# Mutations in a minibinder against a Bacillota acetyltransferase

The starting design was a 66-residue minibinder that laid two helices across the strands and loops of an acetyltransferase from Bacillota. All structures and outcomes described here were computed, not measured.

Target sequence: MTELEKLKAGETYDYRDPEVQQAHVRAVQLCDRFNASERTELALREEILRELFGSLGKNPFVEKNIRIDYGFNMRAGDNLFINYDCVFLDVAPITFGDNVFIAPQCGFYSVNHPMDAVVRRTGVEYGKPITVGSDVWIGGHVTVCPGVTIGDNVVIGAGSVVVHDIPSDSVAAGNPARVVKSLPSRKA

Starting binder sequence: SREEEDEEILEGIEEEMIAFIRQLKRLAAVDPNGEAYFEAMAEWLREVIRAEGDEDALEEFLEILE

Backbone model:
Amino acid sequence: MTELEKLKAGETYDYRDPEVQQAHVRAVQLCDRFNASERTELALREEILRELFGSLGKNPFVEKNIRIDYGFNMRAGDNLFINYDCVFLDVAPITFGDNVFIAPQCGFYSVNHPMDAVVRRTGVEYGKPITVGSDVWIGGHVTVCPGVTIGDNVVIGAGSVVVHDIPSDSVAAGNPARVVKSLPSRKA
Amino acid sequence: SREEEDEEILEGIEEEMIAFIRQLKRLAAVDPNGEAYFEAMAEWLREVIRAEGDEDALEEFLEILE
């Protein structure tokens, strides 16, 4: 398997591999173009987002500046709203359902490094997917760690560090984030 | 206490949601796509704020929607 194929398969890969680097450079260039655009250039912004994301539903809105490692692992449904200065390390898939609001300065980190220092020094990395359901509000300055699943109808309070899964119909907050309140089910 | 901390957390979340819906209302005035998620998000956020039981926050939120 090529290193890029290893990355896409969720295996340990060498991030310095030329093909992997080129995939990253493509995403950096698209983000740079997006971040250099004017807010009134609505059609240009959406065109860049659709080229960048692996899949993207209707009515996306993204404030700058956005940082995305690869783009092809970004997957979202309808009405995605990403506020200012968010970062997505999409080494593994980062998936959003419908009606997801992400407040400013959030980070979604699907990438890990090996725990063994000798292996880590070789420059290898691996990904664990992040999954977010539908009807989700993620408050400002939230960190979502690798491998986390956030359900449907969820609110994550500002400043939280989400290291474990958050069940549907919940309000969660803190570092580490914990459920602080239940929400009534939306049932569709 | 934990209960007091949770209440402060919930109040902060309500304030953030109120600030956001104001931002969306301003965006909807100048951005065709803004109206779409203003409508979608307003409906869901109203249900969330109502479920938290803070009637003052709900009243403030509803005034913004008008």

On binder helix 1, I13, M17, F20, L24 and L27 followed a hydrophobic strip formed by target V155, W137, F101, F81 and F61. Helix 2 lined the same strip with binder Y37, M41 and W44. Polar contacts included a salt bridge from binder D6 to target R178 and a hydrogen bond from binder Q23 to target N83. Each candidate was built from and compared with the reference, the best design up to that point.

1. D6Y replaced the helix 1 aspartate that paired with target R178 and lay against target V180. The prediction flagged it as possibly neutral for affinity, and the starting design remained the reference. The tyrosine hydrogen-bonded to target R178 and still met target V180, while binder R2 and M41 lost their packing contacts. The hydrogen bond may have compensated for the salt bridge.

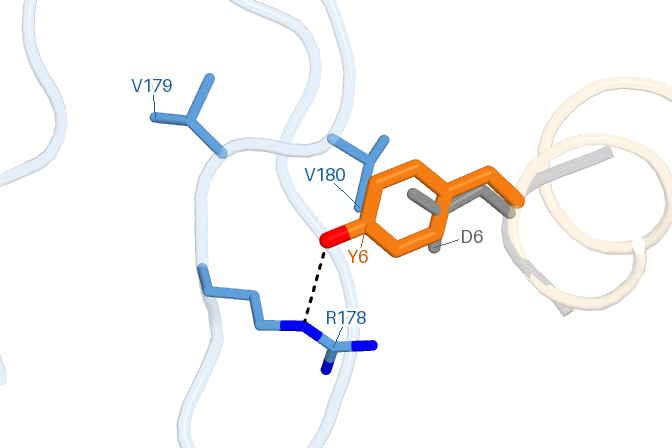
D6Y is shown beside target R178 and V180, with the old side chain in gray, the new one in orange and target residues in blue. Each close-up shows one of several predicted models, with close polar atoms joined by dashes; the description keeps to bonds found in a majority of the models.

2. F20T changed a helix 1 ring seated on target F81, F101 and W137, and E47L changed a helix 2 glutamate that only grazed target R186. The takeaway was that predicted binding deteriorated sharply, and the pair was dropped. The binder could not be placed reliably. Losing a ring from the aromatic cluster was a plausible cause, although this candidate did not separate the mutations.

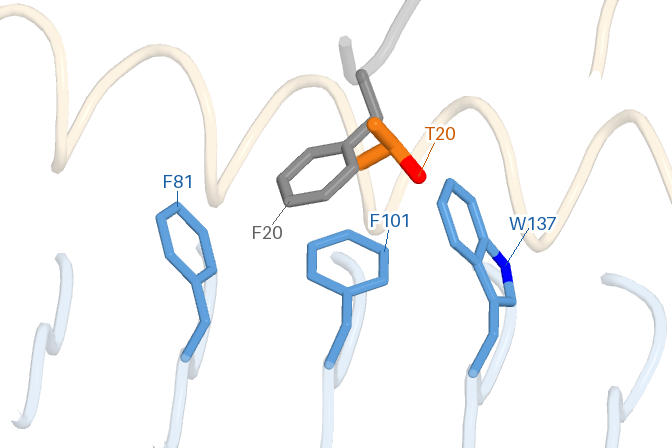
F20T is shown with target F81, F101 and W137, with the variant laid onto the earlier design's pose.

3. I13Y altered a helix 1 contact with target V155 and G157, and M41L altered a helix 2 contact with target F101. Had they been adopted, the target would have been held far more weakly, by prediction. No dependable pose emerged. Tyrosine may have been too bulky so near the target backbone, but the leucine could also have contributed.

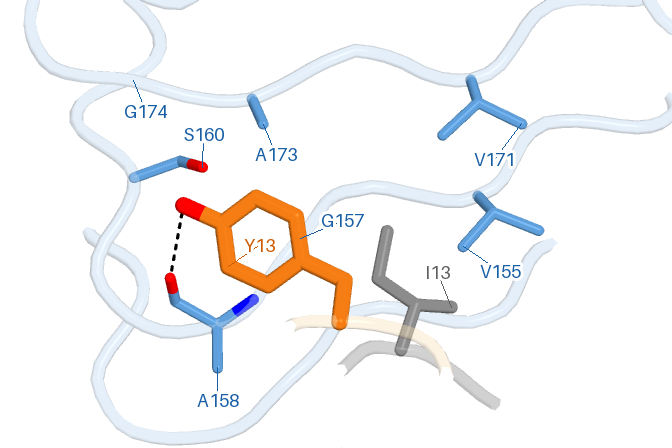
I13Y is shown among target V155, G157, V171 and A173.

4. M17W replaced a helix 1 methionine resting on target W137 and V155, while N33Y replaced a helix 2 asparagine at the fringe of target E46 and N59. The pair was flagged for a large predicted loss of affinity and was set aside. Its placement was too uncertain to assign contacts. Crowding by a rigid tryptophan where a flexible chain had fitted was one possible explanation.

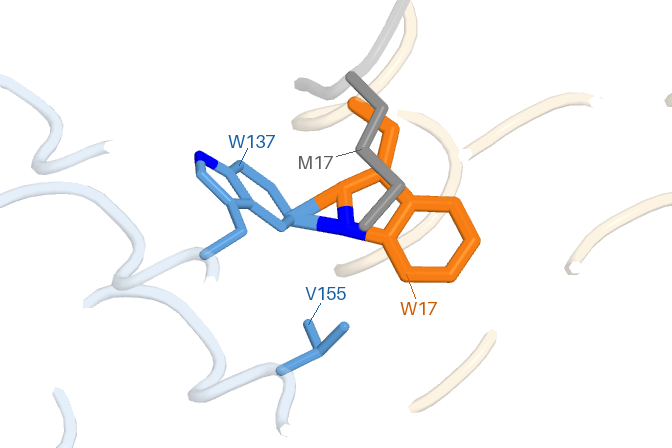
M17W is shown with target W137 and V155.

5. L27W enlarged a helix 1 leucine that touched target F61 and F81. The takeaway here was that predicted binding held steady, so the reference stood. The tryptophan kept only the contact with target F81, suggesting that the extra ring area found no useful surface.

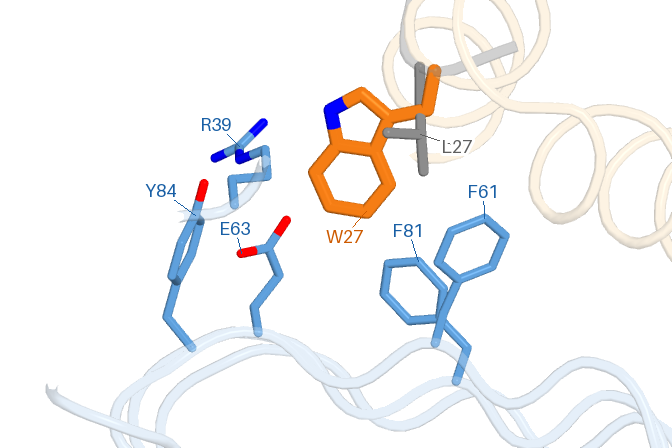
L27W is shown near target F61, F81 and Y84.

6. R2Q removed a positive charge from helix 1 that lay against the likewise positive target R178. With it, the target was expected to be held about equally tightly, and it was not retained. The glutamine scarcely reached target R178, and binder Y37 gained hydrogen bonds to the backbone of target N59 and P60. Any repulsion relieved was probably small or offset by lost packing.

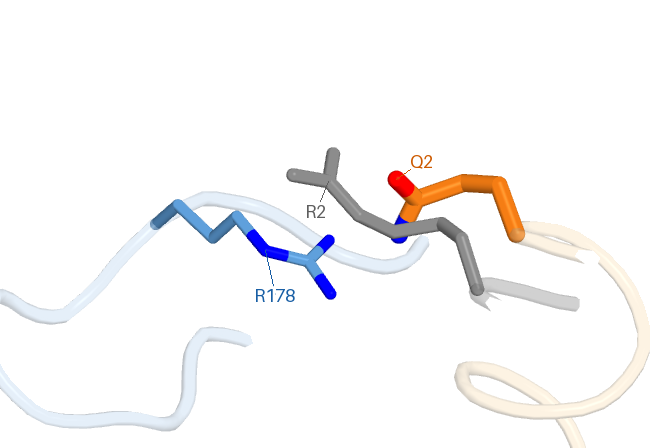
R2Q is shown beside target R178.

7. M41F and W44F both lay on helix 2. The methionine had touched target F101, while the tryptophan had spanned target D135, V136, W137, V155 and R186 and hydrogen-bonded to target N153. The pair was flagged for a predicted affinity gain and became the reference. Binder F41 reached target W137 as well as F101, and binder F44 kept most of the old packing, without the hydrogen bond or the target R186 contact. Binder Y37 also gained hydrogen bonds to the backbone of target N59 and P60. Fuller aromatic packing may explain the gain, but neither mutation was tested alone.

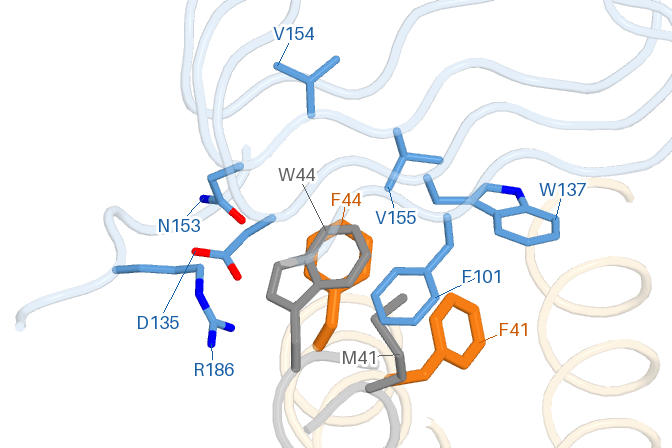
M41F and W44F are shown with target F101, W137, N153 and V155.

8. L24F put a ring in place of a helix 1 leucine that rested on target F81. The takeaway was weaker predicted binding, and leucine was kept. The phenylalanine touched target F81 and F101, but binder F20 lost its own contact with the latter. The neighboring binder rings apparently competed for the same surface.

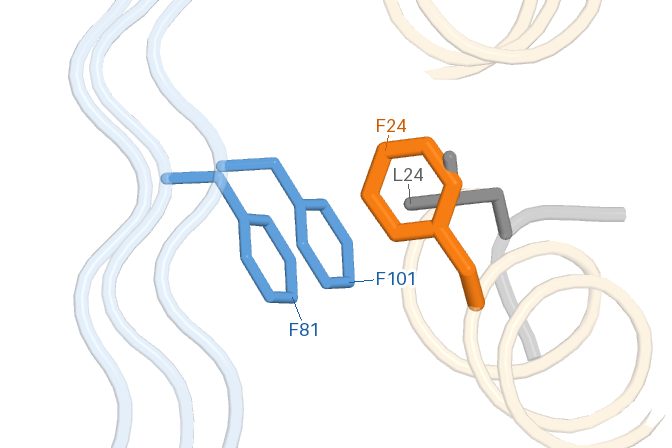
L24F is shown with target F81 and F101.

9. F20Y added a hydroxyl to the ring on target F81, F101 and W137, and A40W enlarged a helix 2 alanine that just brushed target N99 and F101. Adopting them was predicted to loosen the hold on the target, so neither was kept. Binder Y20 exchanged target F81 for target A103 and P104, binder W40 met target N99 and D135, and binder L24 picked up target F101. The hydroxyl may have shifted the ring from its preferred seat, though the tryptophan's share was unresolved.

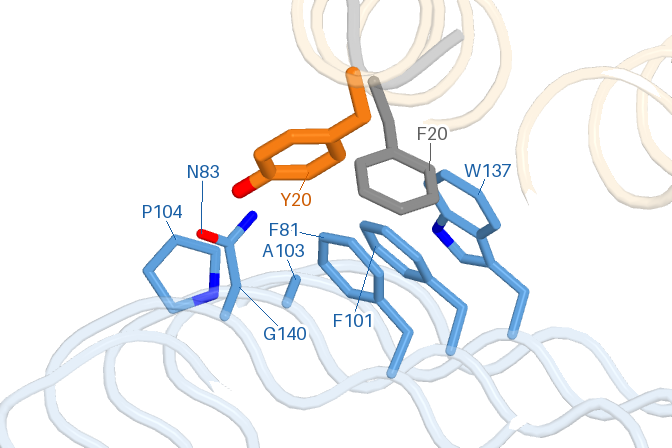
F20Y is shown among target F81, F101, A103, P104 and W137.

10. F20T removed that same ring from the target's aromatic cluster, this time alongside A40T at the lightly engaged helix 2 alanine. The prediction flagged an affinity loss, and the reference was unchanged. Binder T20 retained only target F101, which binder L24 now also touched, and binder T40 met target N79. Threonine was probably too small to bridge target F81 and W137, although its effect was not isolated.

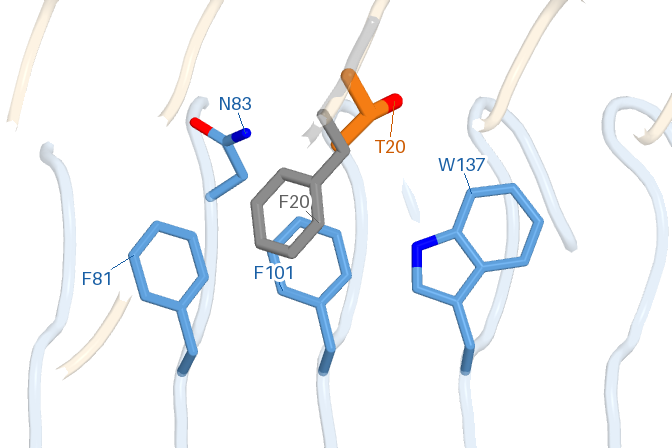
F20T is shown with target F81, N83, F101 and W137.

11. L10N replaced a helix 1 leucine lying on target V171, V180 and K181, and F20Y again modified the ring in the aromatic cluster. The takeaway was a steep decline in predicted binding, and both were discarded. No trustworthy pose was obtained. A polar amide on a largely nonpolar patch may have added to any cost of the tyrosine.

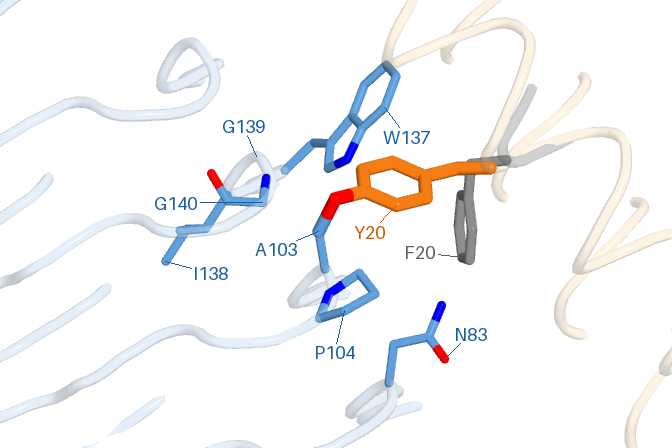
F20Y is shown near target N83, A103, P104 and W137.

12. Q23N shortened the helix 1 side chain that hydrogen-bonded to target N83, and E47L replaced a glutamate at the margin of target P184 and R186. Had the pair been adopted, the modelled hold on the target would have been weaker. Binder L47 settled against target R186, but binder N23 had no stable partner. The shorter amide probably could not span the gap, and the leucine evidently brought too little in return, if anything.

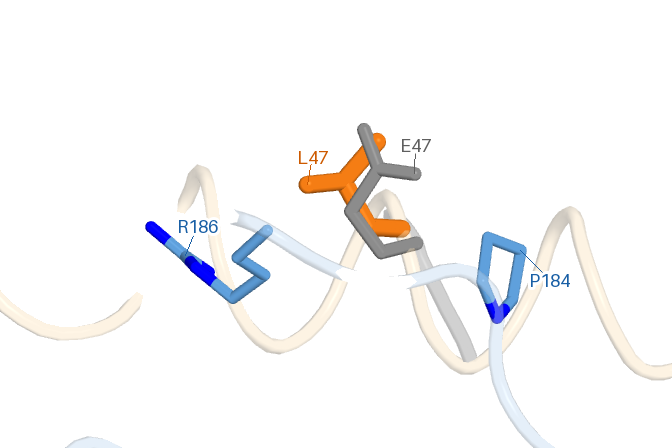
E47L is shown beside target P184 and R186.

13. I13M replaced the isoleucine that, in this reference, sat on target G157, and N33L replaced an asparagine hardly in contact with target N59. The computed flag was a large affinity loss, and the pair was rejected. Binder M13 nevertheless touched target V155, G157 and V171, and binder L33 touched target N59 and F61. These broader contacts did not explain the result.

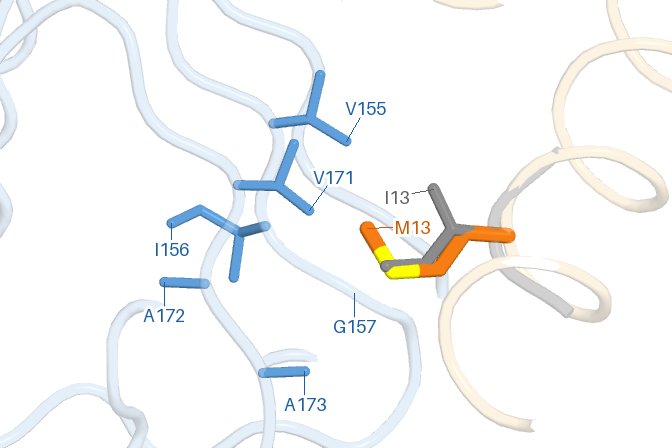
I13M is shown with target V155, G157 and V171.

14. Q23S shortened the partner of target N83, and A51Y enlarged a helix 2 alanine that skimmed target K181, L183 and P184. The takeaway was that predicted binding deteriorated, so the reference stayed. Binder Y51 lay on target P184, but binder S23 made no lasting contact and binder F44 lost target V136. As with Q23N, the missing hydrogen bond was a likely contributor.

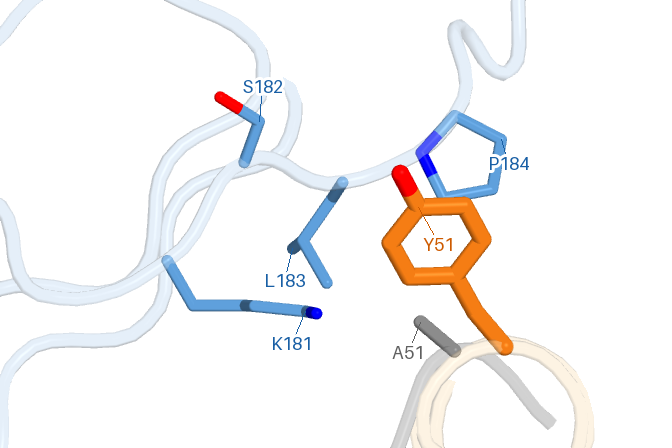
A51Y is shown beside target K181, L183 and P184.

15. Y37L replaced a helix 2 tyrosine that lay against target N59, F61 and F81 and hydrogen-bonded to the backbone of target N59 and P60. With this mutation, the target was predicted to be held far more tightly, and the candidate became the reference. The leucine fitted against target F61, N79 and F81. Binder N33 gained hydrogen bonds to target E46 and the backbone of target P60, binder D31 took over from binder P32 against target L42, and binder V48 lost target L183. The smaller side chain may have let the binder's loop and the start of helix 2 settle more favorably.

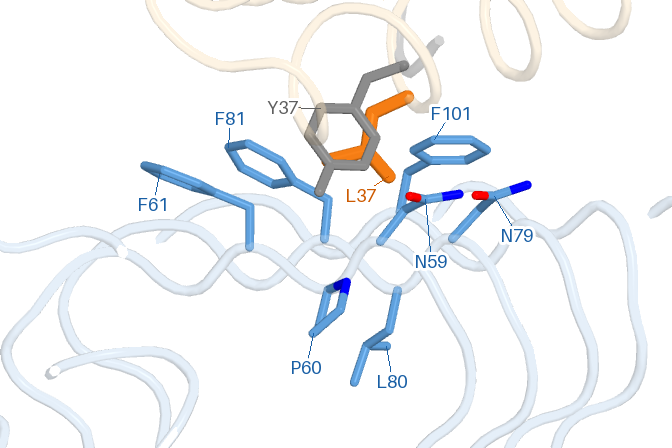
Y37L is shown among target N59, P60, F61, N79 and F81.

The best design overall carried Y37L, M41F and W44F. Its interface was modelled with confidence, and its predicted binding was far better than that of the starting design.

Final binder sequence: SREEEDEEILEGIEEEMIAFIRQLKRLAAVDPNGEALFEAFAEFLREVIRAEGDEDALEEFLEILE

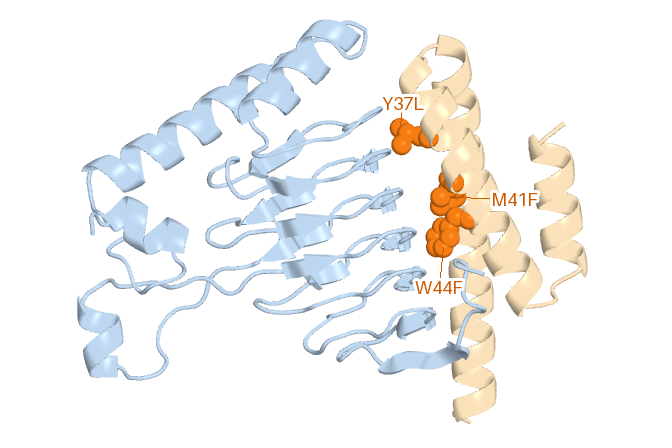
The whole final complex is shown with the target in pale blue, the binder in pale orange and the side chains that differ from the start as orange spheres.

The predictions favored closely fitted hydrophobic side chains along target F61, F81, F101, W137 and V155. Leucine at binder position 37 had the clearest support, and phenylalanines at 41 and 44 were favored as a pair. On helix 1, the favored set was binder L10, I13, M17, F20 and L24, with Q23 long enough to reach target N83. Binder N33 supplied polar contacts at the start of helix 2. Apart from binder L24, the evidence for keeping these original residues came from paired mutations.

The predictions disfavored phenylalanine at binder position 24, along with candidates that placed threonine or tyrosine at 20, shortened 23, made 10 polar, or replaced 13, 17 or 33. The single changes tried at binder positions 2, 6 and 27 made little difference. Added bulk or extra contacts alone did not ensure better predicted binding, and the favored binder covered the target's aromatic strip while keeping its hydrogen-bonding side chains within reach of their partners.